How does a binder cover exposed hydrophobic side chains when charged ones lie all around them? That is the problem posed by this site on a regulatory protein from Enterobacterales. Phenylalanine, methionine and leucine sit among arginines and acidic residues on its helices, beside a short strand whose backbone offers hydrogen bonds.

Target sequence: MSNFSSILRDVGFINVAAATKRTVRQIYKWEKNNTLPRSDFTGETRFALSIARASCGKYSEDEVLQSAMLGRTIQKEL

Starting binder, a 124-residue nanobody: QVQLQESGGGLVQPGGSLRLSCAASGFTISSYNMSWVRQAPEKGLEWVSTILARRGSPYYKDSVKGRFTVSRDNAKNTLYLQMNSLKPEDAAQYYCARESETDDDSGYLLLDLRGQGTQVTVSS

The two are predicted to dock like this:
């Protein structure tokens, strides 16, 4: 299964930036962190859906979100 | 006062099943992303599953996908983890946890509340 950073590179940073209305620099930050902003996990934004659409059917919204969820790390201390 | 209380752990044989429960009080469980995390002896916390706020989309660590099911009952304000086909490597203290609403540009899964945990032991 592709990790989130691989999905961004496969769709292409310029295409992702256009689809999400974010700068290419912001897409690079997502790629470096291997995850999406918290707002996508709360439903305040739908960047995963925009990326899925830009993939022309290669990835679903849920596949993009699952890969981004796997890229998050637990804060060691609660 | 907010709190989470896990229950349902125990001793099972490999291949067995358990259902963990997590009763929430002081907040509405469906308004938050809720996670199951676990900790085995001499290991750090490991993410297991998350169910998203409101729409309730479930996500799983790859090693438990197909075997574990996270769900919630909003009327009972309770989170569940159905664990099937249990393996020795699943043995751990399991915690139910609430995701913080704080900004997370850090890349971390920020958990701001957890319960005392419930022990799952898988005998060989």
């Amino acid at each position: 299964m592709s990790n989130f950073s691989s999905i961004l590179r496969d769709v292409g940073f310029i295409n992702v930036a256009a689809a999400t209305k974010r700068t290419v620099r912001q897409i690079y930050k997502w790629e470096k962190n291997n995850t999406l902003p918290r707002s996508d996990f709360t439903g305040e934004t739908r960047f995963a859906l925009s990326i899925a659409r830009a993939s022309c059917g290669k990835y679903s919204e849920d596949e993009v979100l699952q890969s981004a969820m796997l890229g998050r790390t637990i804060q060691k201390e609660l | 006062q907010v709190q989470l209380q896990e229950s349902g752990g125990g001793l099972v044989q490999p291949g067995g099943s358990l259902r963990l429960s997590c009763a929430a009080s002081g907040f509405t469980i469906s308004s938050y992303n809720m996670s199951w995390v676990r900790q085995a002896p001499e290991k750090g916390l490991e993410w297991v599953s998350t169910i998203l706020a409101r729409r309730g989309s479930p996500y799983y660590k790859d090693s438990v996908k197909g075997r574990f099911t996270v769900s919630r009952d909003n009327a009972k304000n309770t989170l569940y983890l159905q664990m099937n086909s249990l393996k020795p490597e699943d043995a751990a203290q399991y915690y139910c946890a609430r995701e913080s609403e704080t900004d997370d540009d850090s890349g971390y899964l920020l958990l701001d509340l957890r319960g005392q945990g419930t022990q799952v032991t898988v005998s060989s």

All structures and outcomes here are computed predictions, not measurements. Numbering is sequential along each chain and follows no antibody scheme.

At the start, the binder's framework W47 rests against target M69, L70 and I74. In its CDR3 loop, E99 forms salt bridges with target R38 and R72, while L109 pairs its backbone with target T73 and Q75. Each round makes replacements in the parent sequence, the best binder so far.

## Round 1: Y59I/Y108K

Predicted affinity after Y59I/Y108K stands far above that of the starting design, and both replacements are kept. In CDR2, Y59 hydrogen-bonds to target D62 and contacts L65, Q66 and M69; I59 gives up the bond and covers target Q66, M69 and L70. In CDR3, Y108 leans on target T73, which K108 only grazes. Binder R54 gains contacts with target D40, F41 and T42, while binder R55 leaves target R46 and E61. Isoleucine may suit the hydrophobic helix face, but neither replacement is tested alone.

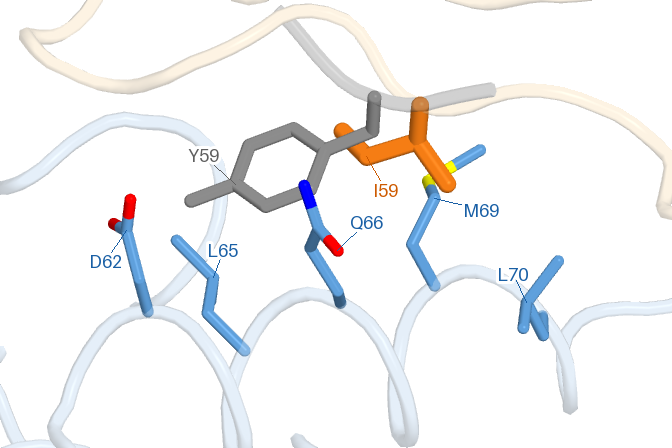
Y59I beside target D62, Q66, M69 and L70, with the old side chain gray, the new one orange and target residues blue. Dashes in these pictures mark polar contacts in a single prediction; the text counts only contacts that most of the models share.

## Round 2: S100F/T102Q

The pair S100F/T102Q is classed as strongly affinity-reducing in the prediction, so the parent stays. In CDR3, S100 hydrogen-bonds through its backbone to target R38, which T102 brushes. The variant cannot be placed reliably, so crowding by the phenyl ring is only a guess.

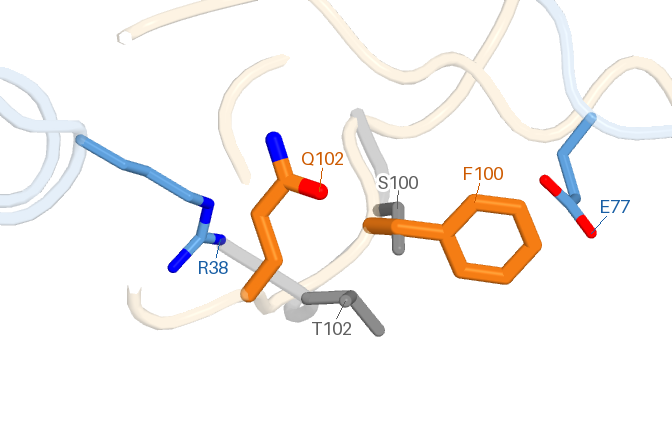
S100F/T102Q with target R38 and E77.

## Round 3: L52Y/E101Y

L52Y/E101Y, when placed in the parent sequence, shifts predicted binding very unfavorably and is dropped. CDR2's L52 lies against target F41 and L65, and the backbone of CDR3's E101 bonds to target R38. No dependable binding geometry emerges afterward. Tyrosine may be too large or polar for the leucine's niche, though either replacement could be responsible.

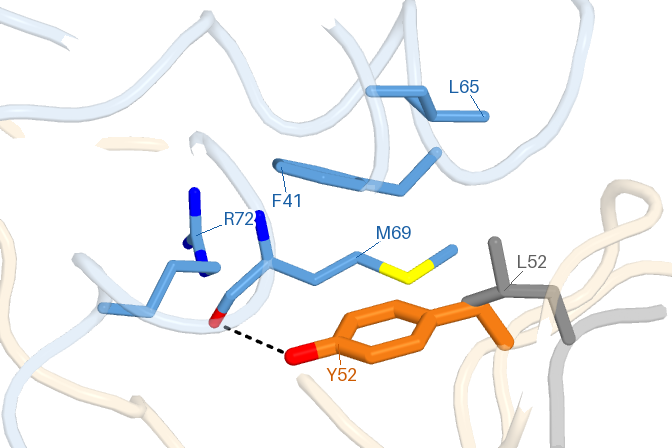
L52Y among target F41, L65, M69 and R72.

## Round 4: S57G/E101L

In the modelled complex, S57G/E101L binds less favorably than the parent sequence, which is retained. G57 in CDR2 loses serine's faint contact with target D62 and Q66, while L101 keeps the backbone bond to target R38. Binder D103 lets go of that arginine, but other CDR3 backbone bonds appear, so the contacts give no clear explanation.

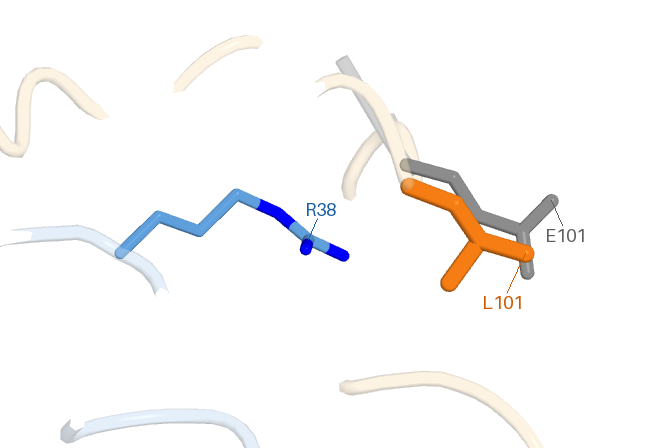
E101L next to target R38.

## Round 5: S57I/G107S

The expected effect of S57I/G107S on affinity is highly detrimental, and the pair is discarded. Binder position 57 remains marginal. In CDR3, G107 only skims the surface, whereas S107 presses on target N33 and pairs its backbone with target T73. The binder's own N33 and R54 lose hydrogen bonds to the target backbone, suggesting that a closer local fit unsettles the interface elsewhere.

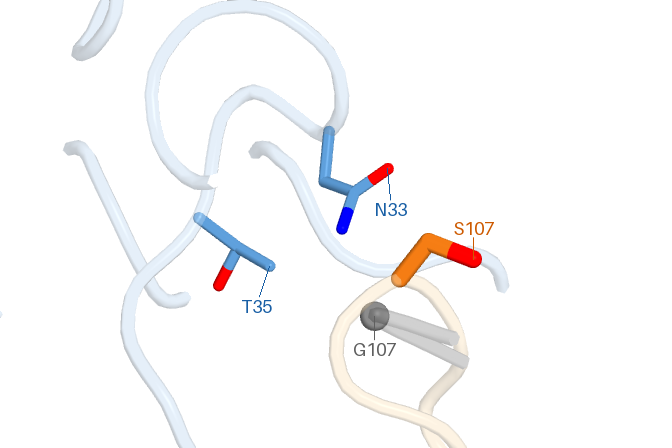
G107S with target N33 and T35.

## Round 6: E101D/D103L

So here is the result for E101D/D103L: it is predicted to bind much worse, and the parent stays. Both CDR3 residues originally hydrogen-bond with target R38, and D103 also lies against it. The variant's placement is uncertain. Leucine can neither offer a side-chain hydrogen bond nor complement arginine's charge, which may contribute.

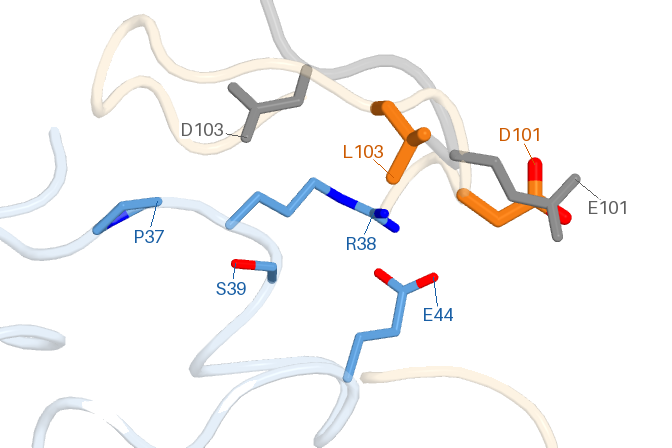
E101D/D103L near target P37, R38, S39 and E44.

## Round 7: E99Y/L109D

Computed affinity after E99Y/L109D falls far below that of the parent sequence, and neither replacement is kept. Tyrosine removes the charge that E99 presents to target R38 and R72; aspartate puts a charge where L109 meets target M69. Either could be costly, but there is no trustworthy structure to distinguish them.

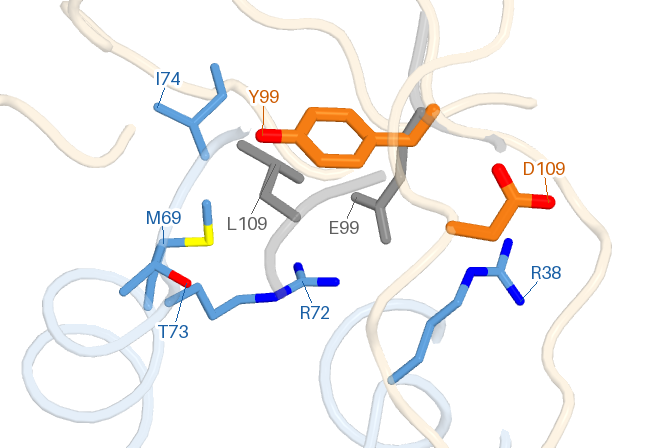
E99Y/L109D laid onto the earlier design's pose, with target R38, M69, R72, T73 and I74.

## Round 8: T102Y/D112V

The prediction marks T102Y/D112V as affinity-enhancing, and this CDR3 variant becomes the parent. D112 has no stable contact, whereas V112 sits against target E77. Y102, like the threonine, remains peripheral. Binder S100 gains a hydrogen bond to target E77, and binder G107 and K108 gain backbone bonds to target R72, although binder E101 and D103 lose their bonds to target R38. Removing a carboxylate near a glutamate plausibly helps, but the credit cannot be divided.

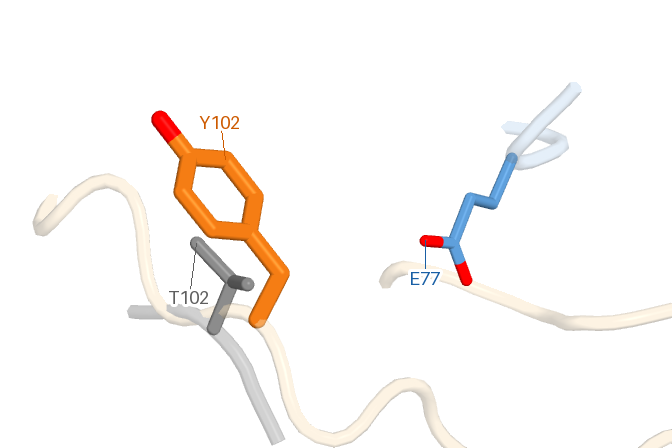
T102Y with target E77.

## Round 9: N33I

Placed in the parent sequence, N33I shifts modelled binding sharply for the worse and is rejected. This CDR1 asparagine hydrogen-bonds to the backbone of target F41; isoleucine merely packs there. Binder E99 also loses its salt bridge to target R72. New contacts from binder A53 and L45 do not compensate, suggesting that the amide helps position the binder.

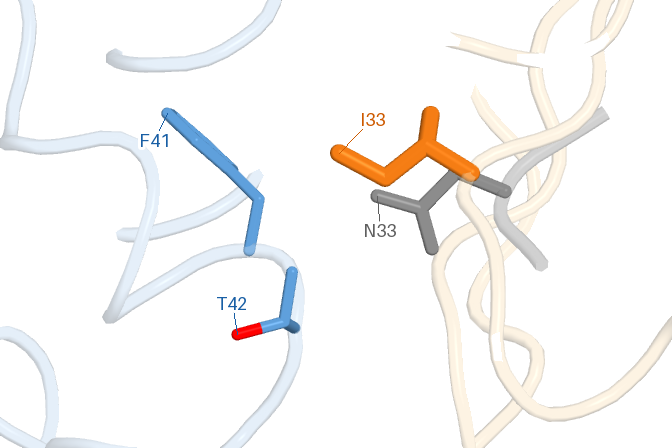
Binder N33I beside target F41 and T42.

## Round 10: R54N

In the computed complex, R54N binds more favorably than the parent sequence and is carried forward. CDR2's R54 bonds to the backbone of target D40, contacts target F41, T42, G43 and L65, and forms a salt bridge with target E61, but lies near the positive target R46. N54 only brushes target F41 through G43. Relief from repulsion, or from accommodating a long charged side chain, may outweigh the lost contacts.

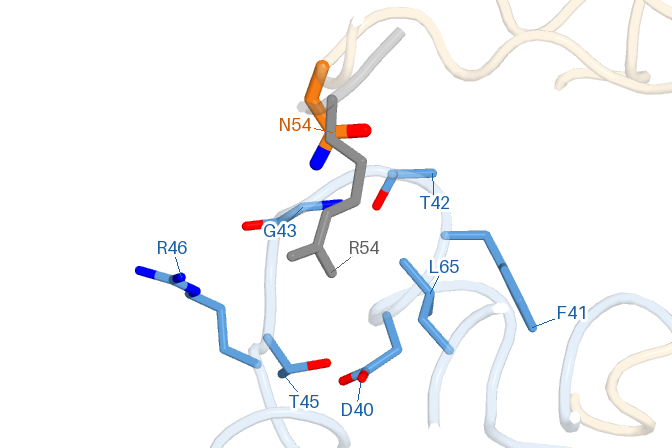
R54N with target D40, F41, T42, G43, R46 and L65.

## Round 11: N54R/Y102G

The predicted effect of N54R/Y102G on affinity is detrimental, so the parent stands. The restored arginine sits more closely against target T42 and G43, while G102 loses tyrosine's light touch on target E77. Packing against target R38 and I74 also lapses at other binder positions. This agrees with the previous round, although glycine's flexibility may add a cost.

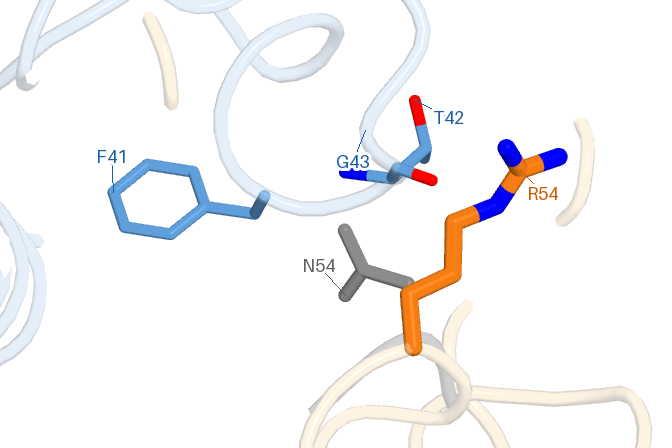
N54R near target F41, T42 and G43.

## Round 12: L109T/L110Y

With L109T/L110Y, the upshot is much worse predicted binding, and both CDR3 leucines stay. L109 contacts target M69, R72 and I74 while pairing with the target backbone, and L110 rests on target Q75. The variant finds no convincing arrangement. Small, polar threonine probably covers this patch poorly, though tyrosine may share the blame.

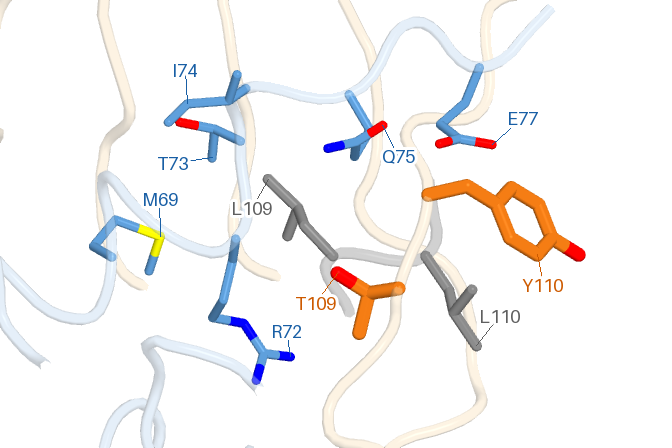
L109T/L110Y along target M69, R72, T73, I74 and Q75.

## Round 13: S106H/K108E

Expected affinity after S106H/K108E stands below that of the parent sequence, which is kept. In CDR3, H106 grazes target N33 and T35 just as serine does. E108 retains the backbone bond to target R72 and adds contact with target Q75, but binder L45 and L111 come away from target I74. The charge reversal may shift the loop, though its effect is not isolated.

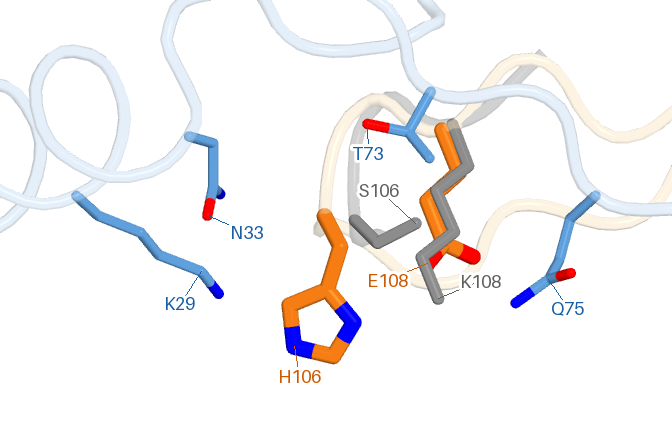
S106H/K108E with target K29, N33, T73 and Q75.

## Round 14: S100T/D103E

S100T/D103E is computed to be strongly affinity-reducing and is set aside. T100 keeps the backbone bond to target R38 but loses serine's bond to target E77. E103 gives up aspartate's contact with target R38 and approaches the like charge of target E44. Each replacement adds just one carbon, so these polar contacts appear sensitive to geometry.

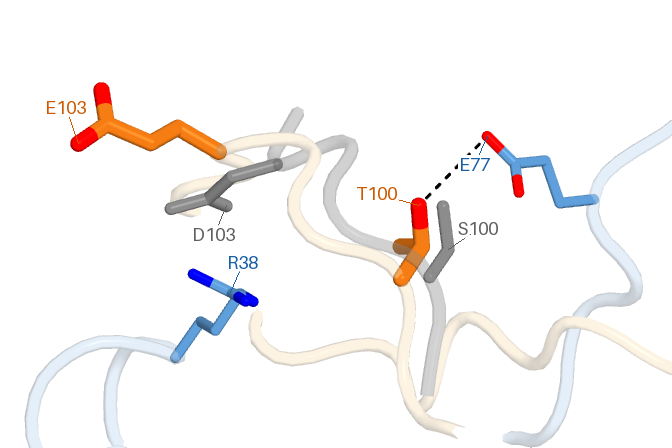
S100T/D103E beside target R38 and E77.

## Round 15: S100T/S106T

Introducing S100T/S106T into the parent sequence shifts predicted binding very unfavorably, and both serines are retained. S100 bonds to target R38 and E77, while S106 hardly reaches the target. The new contacts cannot be assigned reliably. Every enlargement of S100 has accompanied a large loss, which suggests limited room, but each came with a second replacement.

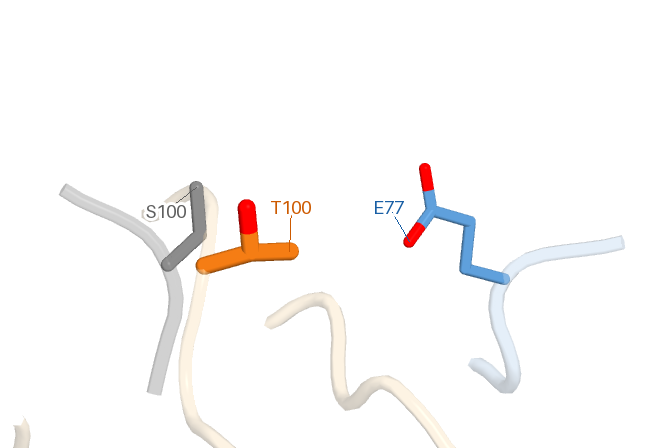
S100T next to target E77.

## Round 16: V112Y

Modelled with the target, V112Y binds less favorably than the parent sequence, so valine stays. Both side chains lie against target E77, but with tyrosine, binder L45 and L111 lose contact with target I74. The larger ring may push the neighboring hydrophobic surfaces apart.

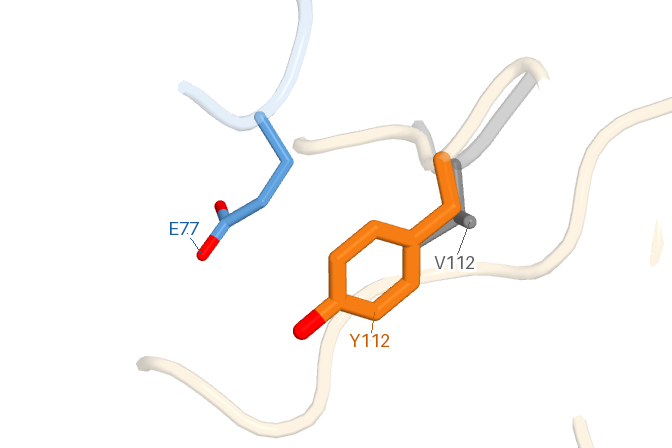
V112Y with target E77.

## Round 17: N54R/D103Y

The computed effect of N54R/D103Y on affinity is highly detrimental, and the parent is unchanged. Y103 contacts target R38 as aspartate does, but without its charge. Unlike N54, R54 approaches target R46 and pairs with target E61, while binder R55 loses its hold on target E61 and L65. Competition between the two binder arginines may contribute, as may the lost acid.

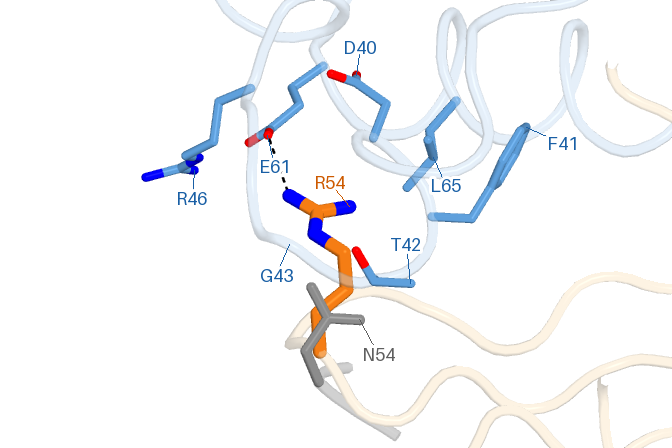
N54R among target F41, T42, R46, E61 and L65.

## What this target wants

The best design carries R54N/Y59I/T102Y/Y108K/D112V and is predicted to bind far better than the start, with a confidently modelled interface.

Final sequence: QVQLQESGGGLVQPGGSLRLSCAASGFTISSYNMSWVRQAPEKGLEWVSTILANRGSPIYKDSVKGRFTVSRDNAKNTLYLQMNSLKPEDAAQYYCARESEYDDDSGKLLLVLRGQGTQVTVSS

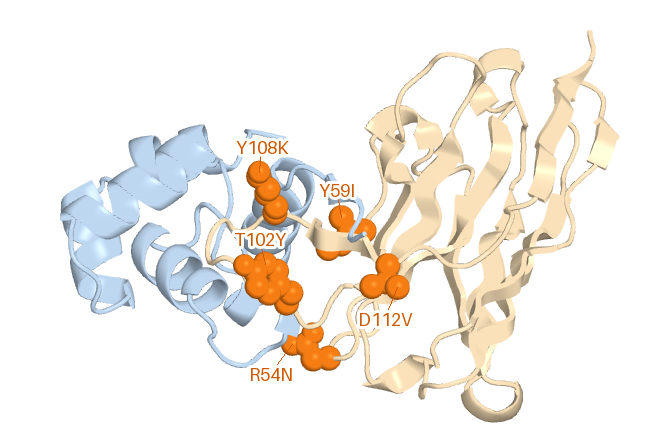
The whole final complex, with the target pale blue, the binder pale orange and side chains that differ from the start as orange spheres.

The predictions favor a hydrophobic center, with binder L45, W47, I59, L109 and L111 covering the patch formed by target M69, L70 and I74, and the CDR3 backbone pairing along the target's strand. Around it, they favor an amide at binder position 33 for the backbone of target F41, an acid at 99 for target R38 and R72, a small serine at 100 for target E77, and aspartate at 103 beside target R38.

Single replacements argue against isoleucine at binder position 33, arginine in place of asparagine at 54, and tyrosine in place of the compact valine at 112. Paired replacements argue, less directly, against extra bulk at binder position 100, a polar or charged side chain at 109, and removing the acids at 99 and 103.